# Reading a nanobody's interface with a response regulatory domain

The surface this nanobody covers consists of a helix near the target's C-terminus, a neighbouring strand and the loop leading into that strand. The target is a response regulatory domain-containing protein from Alphaproteobacteria. All structures and binding effects described here come from prediction rather than measurement.

Target sequence: MNDLTQTRLLAGRAILVVEDQYVIAEELAQLLLQLGAQVIGPFARVDIDLAAQPRPDAALLDIHLRGRPVFALADRLRAEGVPLLFLTGYDASVLPPAYRDLPWLSKPVDARQLATALAGLLGAGEAG

Starting nanobody: EVQLVESGGGLVQAGGSLRLSCVASGIDIGNIMMAWYRQPPGNERDWVATIWRERTNYADSVKGRFTVSRDNAKNTLYLQMNSLEPEDTATYYCWDINNNIWGQGTLVTVSS

Structure prediction before any mutation:
């Protein structure tokens, strides 16, 4: 048995997923469930009624959605204090300067990569 | 092409210290998430530490003894290991989390 069960770091957390490629969206959802998360979505488009959803603890956003509207959603989530993790097929140079201080992962993403990135993004917030 | 090369491993007595280095090429380490993992003999790779910008996180088993840092001018990630215990014996790997690129590893052996 691998140590992935010790990384249930997302238990009680809700993670928003925006990814328009069905196979990738399904894989991300399964990885997040393995980490103990509730998954909001996955959504293929940014036209999301956020008020109808549980409040996300973090959001996984694909940079390369058709129509390229992800940054407007990113602005809304960031304004609400939601940590963002971008997914890309390229390096971070495709991110606008306003978002280059935010973390990203190159697709394809595996479970250890996702768990380690989210631990870095969420785990620094010990009860302060 | 991104490459990561670890060095600094070796044999050390319990209670001793080592500093591991990971020299990166093909990428600017200042702009990526990086981690140290270790693989004890006959075991799975275990998380040690993560660094992103100025944020660092550590596994409970190494908190207070190990420090991750980087020198962007040298494009090098470091792991300072103090108060080493035999249980720290492992091959240590640096990892470019963003691109999912691993180094080849450096062996640390801590004798009692």
């Amino acid at each position: 048995m691998n140590d992935l069960t010790q990384t249930r770091l997302l238990a009680g957390r809700a993670i928003l997923v925006v990814e328009d490629q069905y196979v990738i969206a399904e894989e991300l959802a399964q990885l997040l469930l393995q980490l103990g998360a509730q998954v909001i979505g996955p959504f293929a488009r940014v036209d999301i009624d956020l008020a109808a959803q549980p409040r996300p603890d973090a959001a996984l956003l694909d940079i390369h959605l058709r129509g390229r509207p992800v940054f407007a959603l990113a602005d809304r989530l960031r304004a609400e204090g939601v940590p963002l993790l971008f997914l890309t097929g390229y390096d971070a140079s495709v991110l606008p300067p306003a978002y280059r201080d935010l973390p990203w992962l190159s697709k394809p993403v595996d479970a250890r990569q996702l768990a380690t990135a989210l631990a870095g993004l969420l785990g620094a917030g010990e009860a302060g | 092409e991104v490459q990561l090369v670890e060095s600094g491993g070796g044999l050390v007595q319990a209670g001793g210290s080592l500093r591991l280095s990971c020299v990166a090429s093909g990428i600017d380490i200042g702009n990526i998430m990086m981690a140290w993992y270790r693989q004890p003999p006959g075991n799975e790779r275990d998380w040690v530490a993560t660094i992103w910008r100025e944020r660092t996180n550590y596994a409970d088993s190494v908190k207070g003894r190990f420090t991750v840092s980087r020198d962007n001018a040298k494009n090098t990630l470091y792991l300072q290991m103090n108060s080493l215990e035999p249980e720290d014996t492992a091959t240590y790997y640096c990892w470019d989390i963003n691109n999912n690129i691993w180094g080849q590893g450096t062996l640390v052996t801590v004798s009692s």

Residues are numbered sequentially along each chain, without an antibody numbering scheme. Every substitution is in the binder, and each variant is built on and compared with the best design so far, called the template.

## The target's helix and its surroundings

Trp95 in CDR3 rests against the target's Arg112, Gln113 and Thr116. What is the binding outcome of threonine in place of Trp95?

Prediction: a large reduction, so the template stays. The variant has no reliable docked position. Threonine is probably too small to replace an indole ring spanning three helix residues.

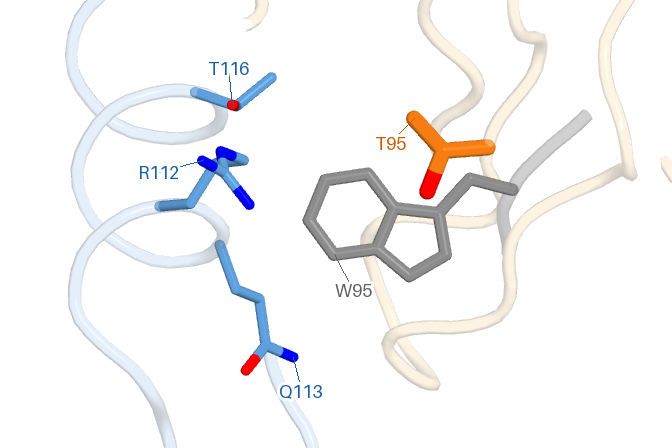
Threonine in place of Trp95 beside Arg112, Gln113 and Thr116, with the old side chain gray, the new one orange and target residues blue. Here and below, any dashes link polar atoms that lie close in one sampled model; the text counts only contacts that most of the models share.

Asn31 in CDR1 only grazes the target's Trp104. Would phenylalanine in place of Asn31 be a gain or a loss for binding?

Prediction: neither one, and Asn31 is kept. Phenylalanine also just brushes Trp104, apparently too distant for useful ring stacking.

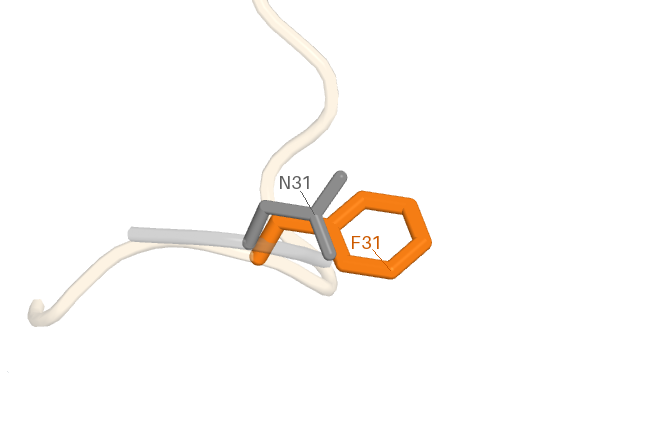
Phenylalanine in place of Asn31, with no target residue near enough to be drawn.

Arg55 in CDR2 hydrogen-bonds to the target's backbone at Gly120 and Leu121 and lies against Leu121. How should a variant with isoleucine in place of Arg55 rank against the template?

Prediction: level with the template, which stays. Isoleucine keeps the Leu121 contact without the hydrogen bonds. Binder Met33, Trp47 and Thr50 gain contacts with target Leu121, Leu9 and Gly120 respectively, while binder Asn98 loses its backbone bonds to target Ser106. These changes may offset one another.

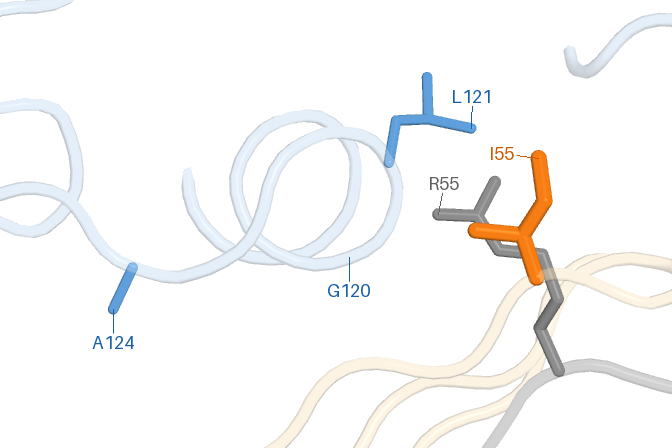
Isoleucine in place of Arg55, near target Gly120, Leu121 and Ala124.

Asn100 in CDR3 hydrogen-bonds to the target's Asp110 and touches Gln113. What is the binding outcome of tyrosine in place of Asn100?

Prediction: no meaningful shift, so Asn100 remains. Tyrosine preserves both interactions and adds packing against Asp110. Binder Trp47 and Thr50 gain contacts, but Asn98 again loses its backbone bonds to target Ser106. There seems to be room for a ring here, with no net benefit.

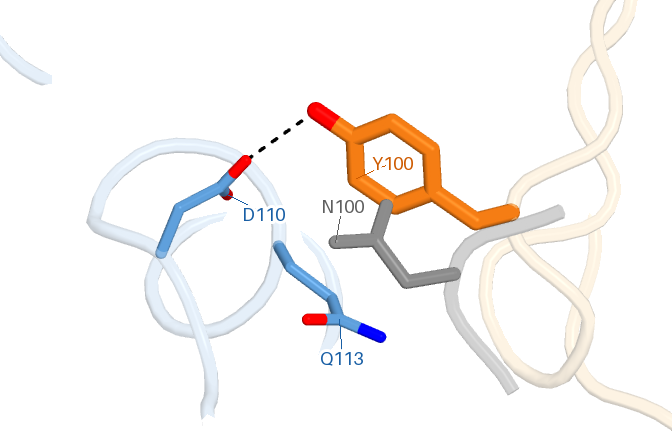
Tyrosine in place of Asn100, near target Asp110 and Gln113.

## CDR2 and neighbouring loops

Binder Arg53 hydrogen-bonds to the backbone of target Arg100 and leans on Asp101. Would aspartate in place of Arg53 be a gain or a loss for binding?

Prediction: a large loss, and the variant is dropped. Asp53 makes no consistent target contact. It is shorter than arginine, cannot donate the same hydrogen bond, and may be repelled by Asp101.

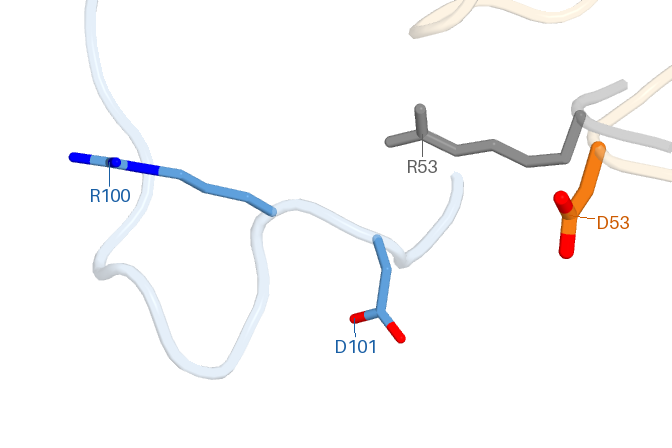
Aspartate in place of Arg53, near target Arg100 and Asp101.

Binder Ala35 grazes target Thr116, and Arg55 bonds to the backbone of Gly120 and Leu121. Binder Ile97 touches Thr116 and makes a backbone hydrogen bond to Gln113. How should a variant with leucine in place of Ala35, tryptophan in place of Arg55 and leucine in place of Ile97 rank?

Prediction: far below the template, which stays. No dependable binding arrangement emerges. Added bulk at position 35 or 55 could crowd the interface, but the three effects cannot be separated.

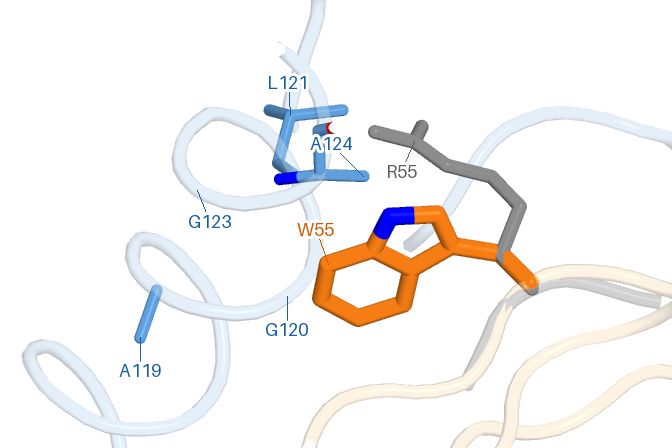
Tryptophan in place of Arg55, overlaid on the template's pose near target Ala119, Gly120, Leu121, Gly123 and Ala124.

Binder Arg53 meets target Arg100 and Asp101, Asn57 skims Ala119, Gly120 and Gly123, and Ile97 meets Gln113 and Thr116. What is the binding outcome of histidine in place of Arg53, lysine in place of Asn57 and glutamate in place of Ile97?

Prediction: a large reduction, so none is adopted. The variant cannot be placed on the target with confidence. Losing arginine's reach or burying a new charge against the helix could be responsible, though no substitution is isolated.

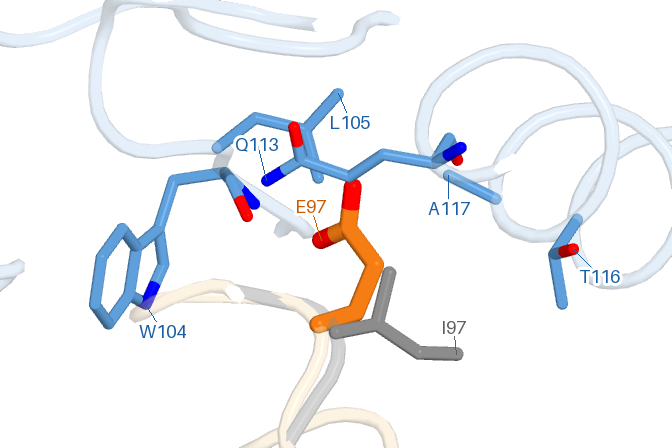
Glutamate in place of Ile97, overlaid on the template's pose near target Trp104, Leu105, Gln113, Thr116 and Ala117.

## CDR3 along the target's strand

Binder Asn99 lies against target Trp104 and hydrogen-bonds to Ser106. Would arginine in place of Asn99 be a gain or a loss for binding?

Prediction: a gain, and this variant becomes the template. Arg99 keeps the Trp104 contact but not the Ser106 bond, and binder Asn98 also loses one bond to Ser106. Arginine's flat, charged tip often suits an aromatic ring, but the contacts alone do not explain the improvement.

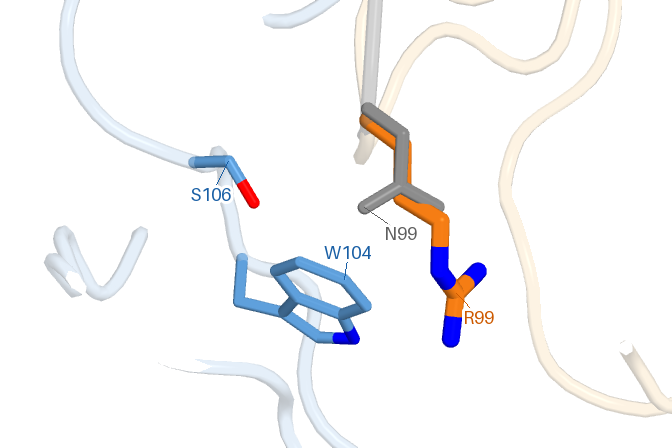
Arginine in place of Asn99, near target Trp104 and Ser106.

Binder Asn98 touches target Trp104 and hydrogen-bonds to its backbone, while its own backbone bonds to Gln113 and the backbone of Ser106. How should a variant with serine in place of Asn98 rank?

Prediction: above the template, which it replaces, carrying Arg99 along. Serine retains all these interactions, and binder Ile97 now also presses against target Gln113. The smaller side chain may let CDR3 settle more closely between strand and helix.

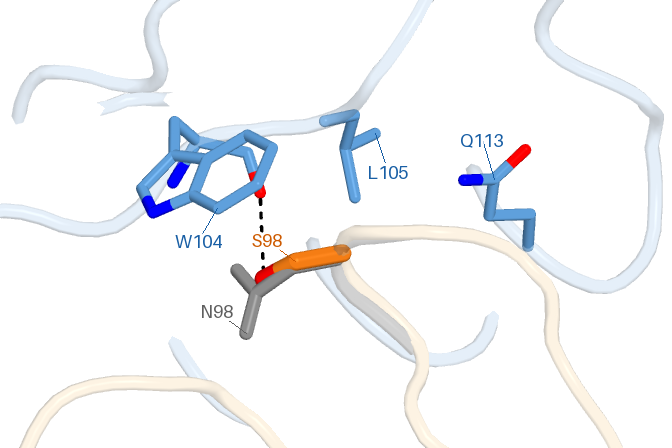
Serine in place of Asn98, near target Trp104, Leu105 and Gln113.

## CDR2, CDR1 and the target's flanking loops

Binder Ala59 touches Asn2 at the target's N-terminus. What is the binding outcome of serine in place of Ala59?

Prediction: no meaningful shift, so alanine stays. Serine keeps the contact and adds a hydrogen bond to Asn2. Near a chain end, such a bond may merely replace one with water.

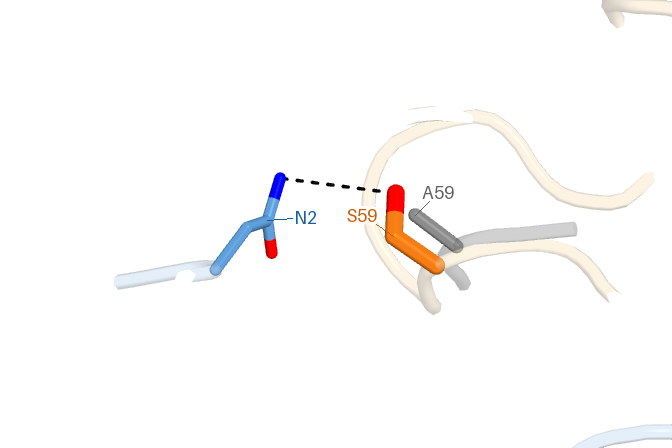
Serine in place of Ala59, beside target Asn2.

In the current template, binder Arg55 no longer holds a steady target contact. Would methionine in place of Arg55 be a gain or a loss for binding?

Prediction: neither one, and the template is unchanged. Methionine only brushes target Gly120 and Leu121, probably burying too little surface to matter.

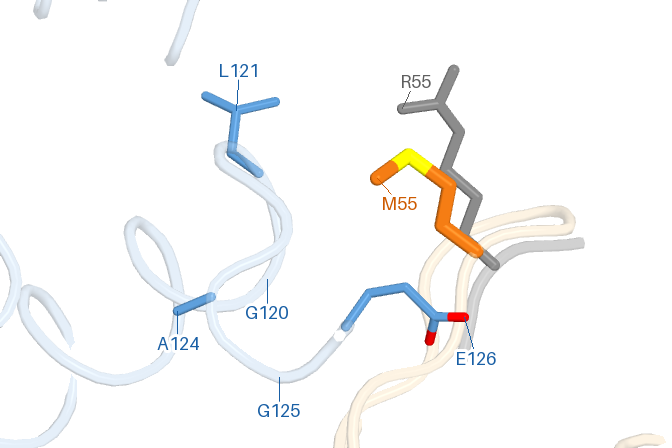
Methionine in place of Arg55, near target Gly120, Leu121, Ala124, Gly125 and Glu126.

With the same arginine still free of lasting contacts, how should a variant with histidine in place of Arg55 rank?

Prediction: level with the template, which stays. Histidine finds no stable partner either, suggesting that this position now sits largely outside the interface.

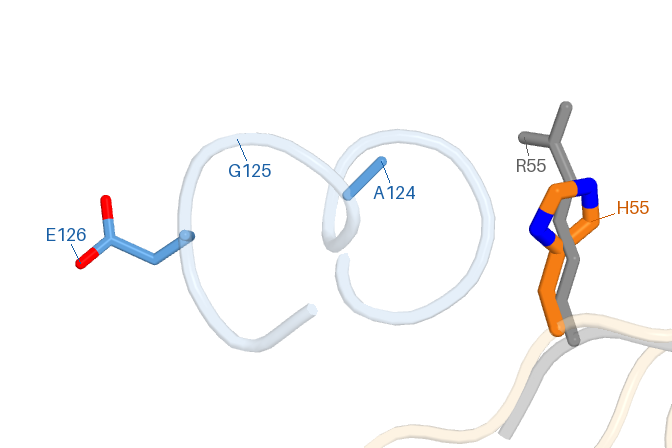
Histidine in place of Arg55, near target Ala124, Gly125 and Glu126.

Binder Ile32 grazes target Trp104, Arg55 has no steady partner, and Asn57 bonds to the backbone of Gly120 and touches Gly123. What is the binding outcome of valine in place of Ile32, tyrosine in place of Arg55 and threonine in place of Asn57?

Prediction: no meaningful shift, so none is carried forward. Val32 packs against Trp104, Tyr55 against Ala124 and Thr57 against Gly120, without asparagine's hydrogen bond. Binder Asn31 gains a backbone bond to Trp104, Trp52 trades target Leu121 for Asp101, and Met33 loses Gly120. Gains and losses plausibly cancel.

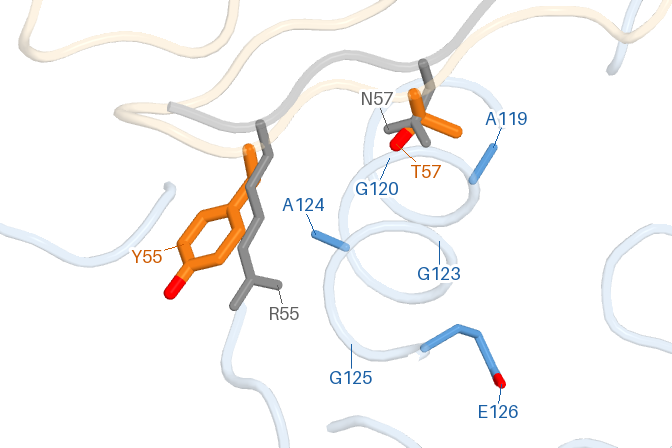
Threonine in place of Asn57 and tyrosine in place of Arg55, near target Ala119, Gly120 and Gly123 through Glu126.

Binder Asn31 now lightly brushes target Arg100. Would lysine in place of Asn31 be a gain or a loss for binding?

Prediction: neither one, and asparagine stays. Lysine makes no lasting contact, and binder Trp52 loses touch with target Leu121. As with phenylalanine, this side chain seems too peripheral to count.

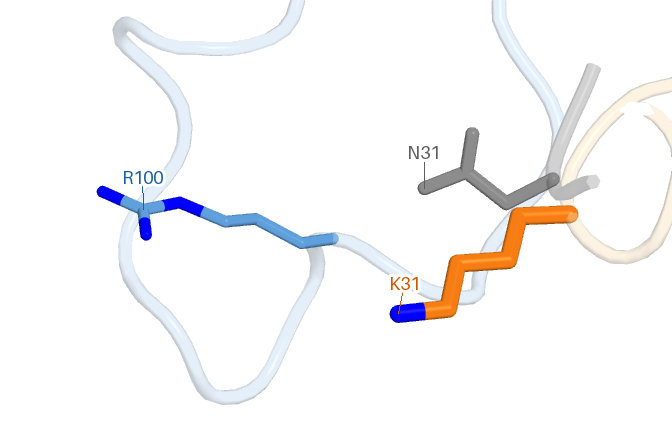
Lysine in place of Asn31, near target Arg100.

## Across the strand and helix

Binder Ser98 touches target Trp104 and hydrogen-bonds to its backbone, with further backbone bonds to Ser106 and Gln113. How should a variant with glutamine in place of Ser98 rank?

Prediction: below the template, so serine remains. Glutamine keeps the Trp104 interactions but loses the other two bonds, although binder Trp47 gains target Ala119 and Arg53 bonds to the backbone of Asp101. Serine ranks above both asparagine and glutamine, suggesting that space here is limited.

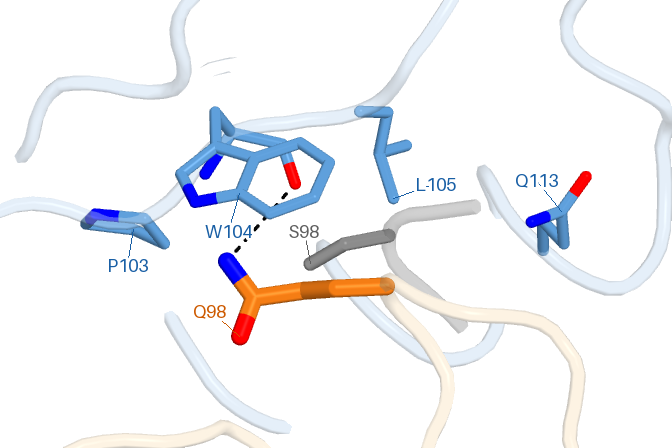
Glutamine in place of Ser98, near target Pro103, Trp104, Leu105 and Gln113.

Binder Ile97 rests on target Gln113 and Thr116, with a backbone bond to Gln113. What is the binding outcome of leucine in place of Ile97?

Prediction: no meaningful shift, and isoleucine is kept. Leucine preserves the bond and packs against Thr116 and Ala117, while binder Ser98 loses its bond to Gln113. Either hydrophobic shape appears to fit, so Leu97 is a less likely cause of the setback in the variant that also had Leu35 and Trp55.

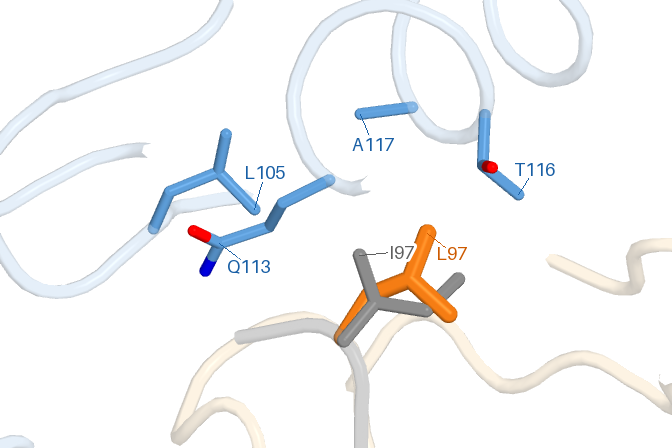
Leucine in place of Ile97, near target Leu105, Gln113, Thr116 and Ala117.

Binder Gly30 has no steady partner, Trp52 touches target Leu102, Pro103 and Leu121, and Asn57 bonds to the backbone of Gly120 and touches Gly123. Would arginine in place of Gly30, isoleucine in place of Trp52 and valine in place of Asn57 be a gain or a loss for binding?

Prediction: a gain, and all three enter the template. Arg30 makes no steady contact. Ile52 lies against Gly120 and Leu121, and Val57 against Gly120, Gly123 and Ala124. Binder Met33 trades target Gly120 for Leu85 and Leu105, Trp47 gains Ala119, and Ser98 loses its Gln113 bond. Compact hydrophobic groups may fit the helix end better and let Met33 reach deeper, but no single substitution can be credited.

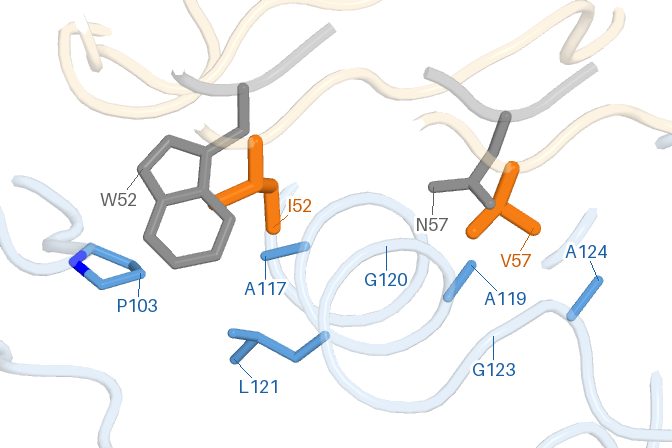
Valine in place of Asn57 and isoleucine in place of Trp52, near target Pro103, Ala117, Ala119, Gly120, Leu121, Gly123 and Ala124.

## What this target wants from a binder

The best design overall carries Arg30, Ile52, Val57, Ser98 and Arg99. It is predicted to bind far better than the starting nanobody, with a confidently modelled interface.

Final nanobody: EVQLVESGGGLVQAGGSLRLSCVASGIDIRNIMMAWYRQPPGNERDWVATIIRERTVYADSVKGRFTVSRDNAKNTLYLQMNSLEPEDTATYYCWDISRNIWGQGTLVTVSS

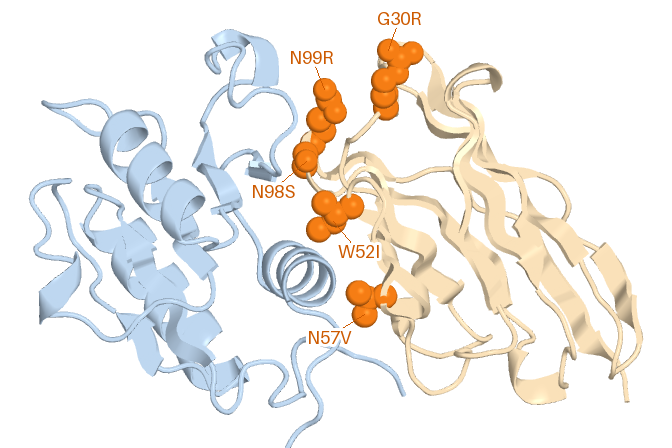
The whole final complex, with the target pale blue, the binder pale orange and side chains that differ from the start as orange spheres.

The predictions favor broad coverage of the target's Arg112, Gln113 and Thr116, supplied by binder Trp95 with isoleucine or leucine at 97. Framework Tyr37 and Trp102 also meet Arg112. Along the target's Trp104 and Ser106, they favor a small polar residue at binder position 98 and arginine at 99. Arg53 is worth keeping beside target Asp101.

Toward the helix end, the favored combination is hydrophobic: binder Ile52 and Val57 around target Gly120, with Met33 against Leu85, Pro103, Leu105 and Ala117. Binder Trp47 adds contact with the target's N-terminus. These positions are not tested individually.

The changes to avoid are threonine at 95, aspartate at 53 and glutamine at 98, with caution about the combinations containing Leu35 or Glu97. Single substitutions tried at binder positions 31, 55, 59 and 100 leave predicted binding about the same, even when they add a contact or hydrogen bond.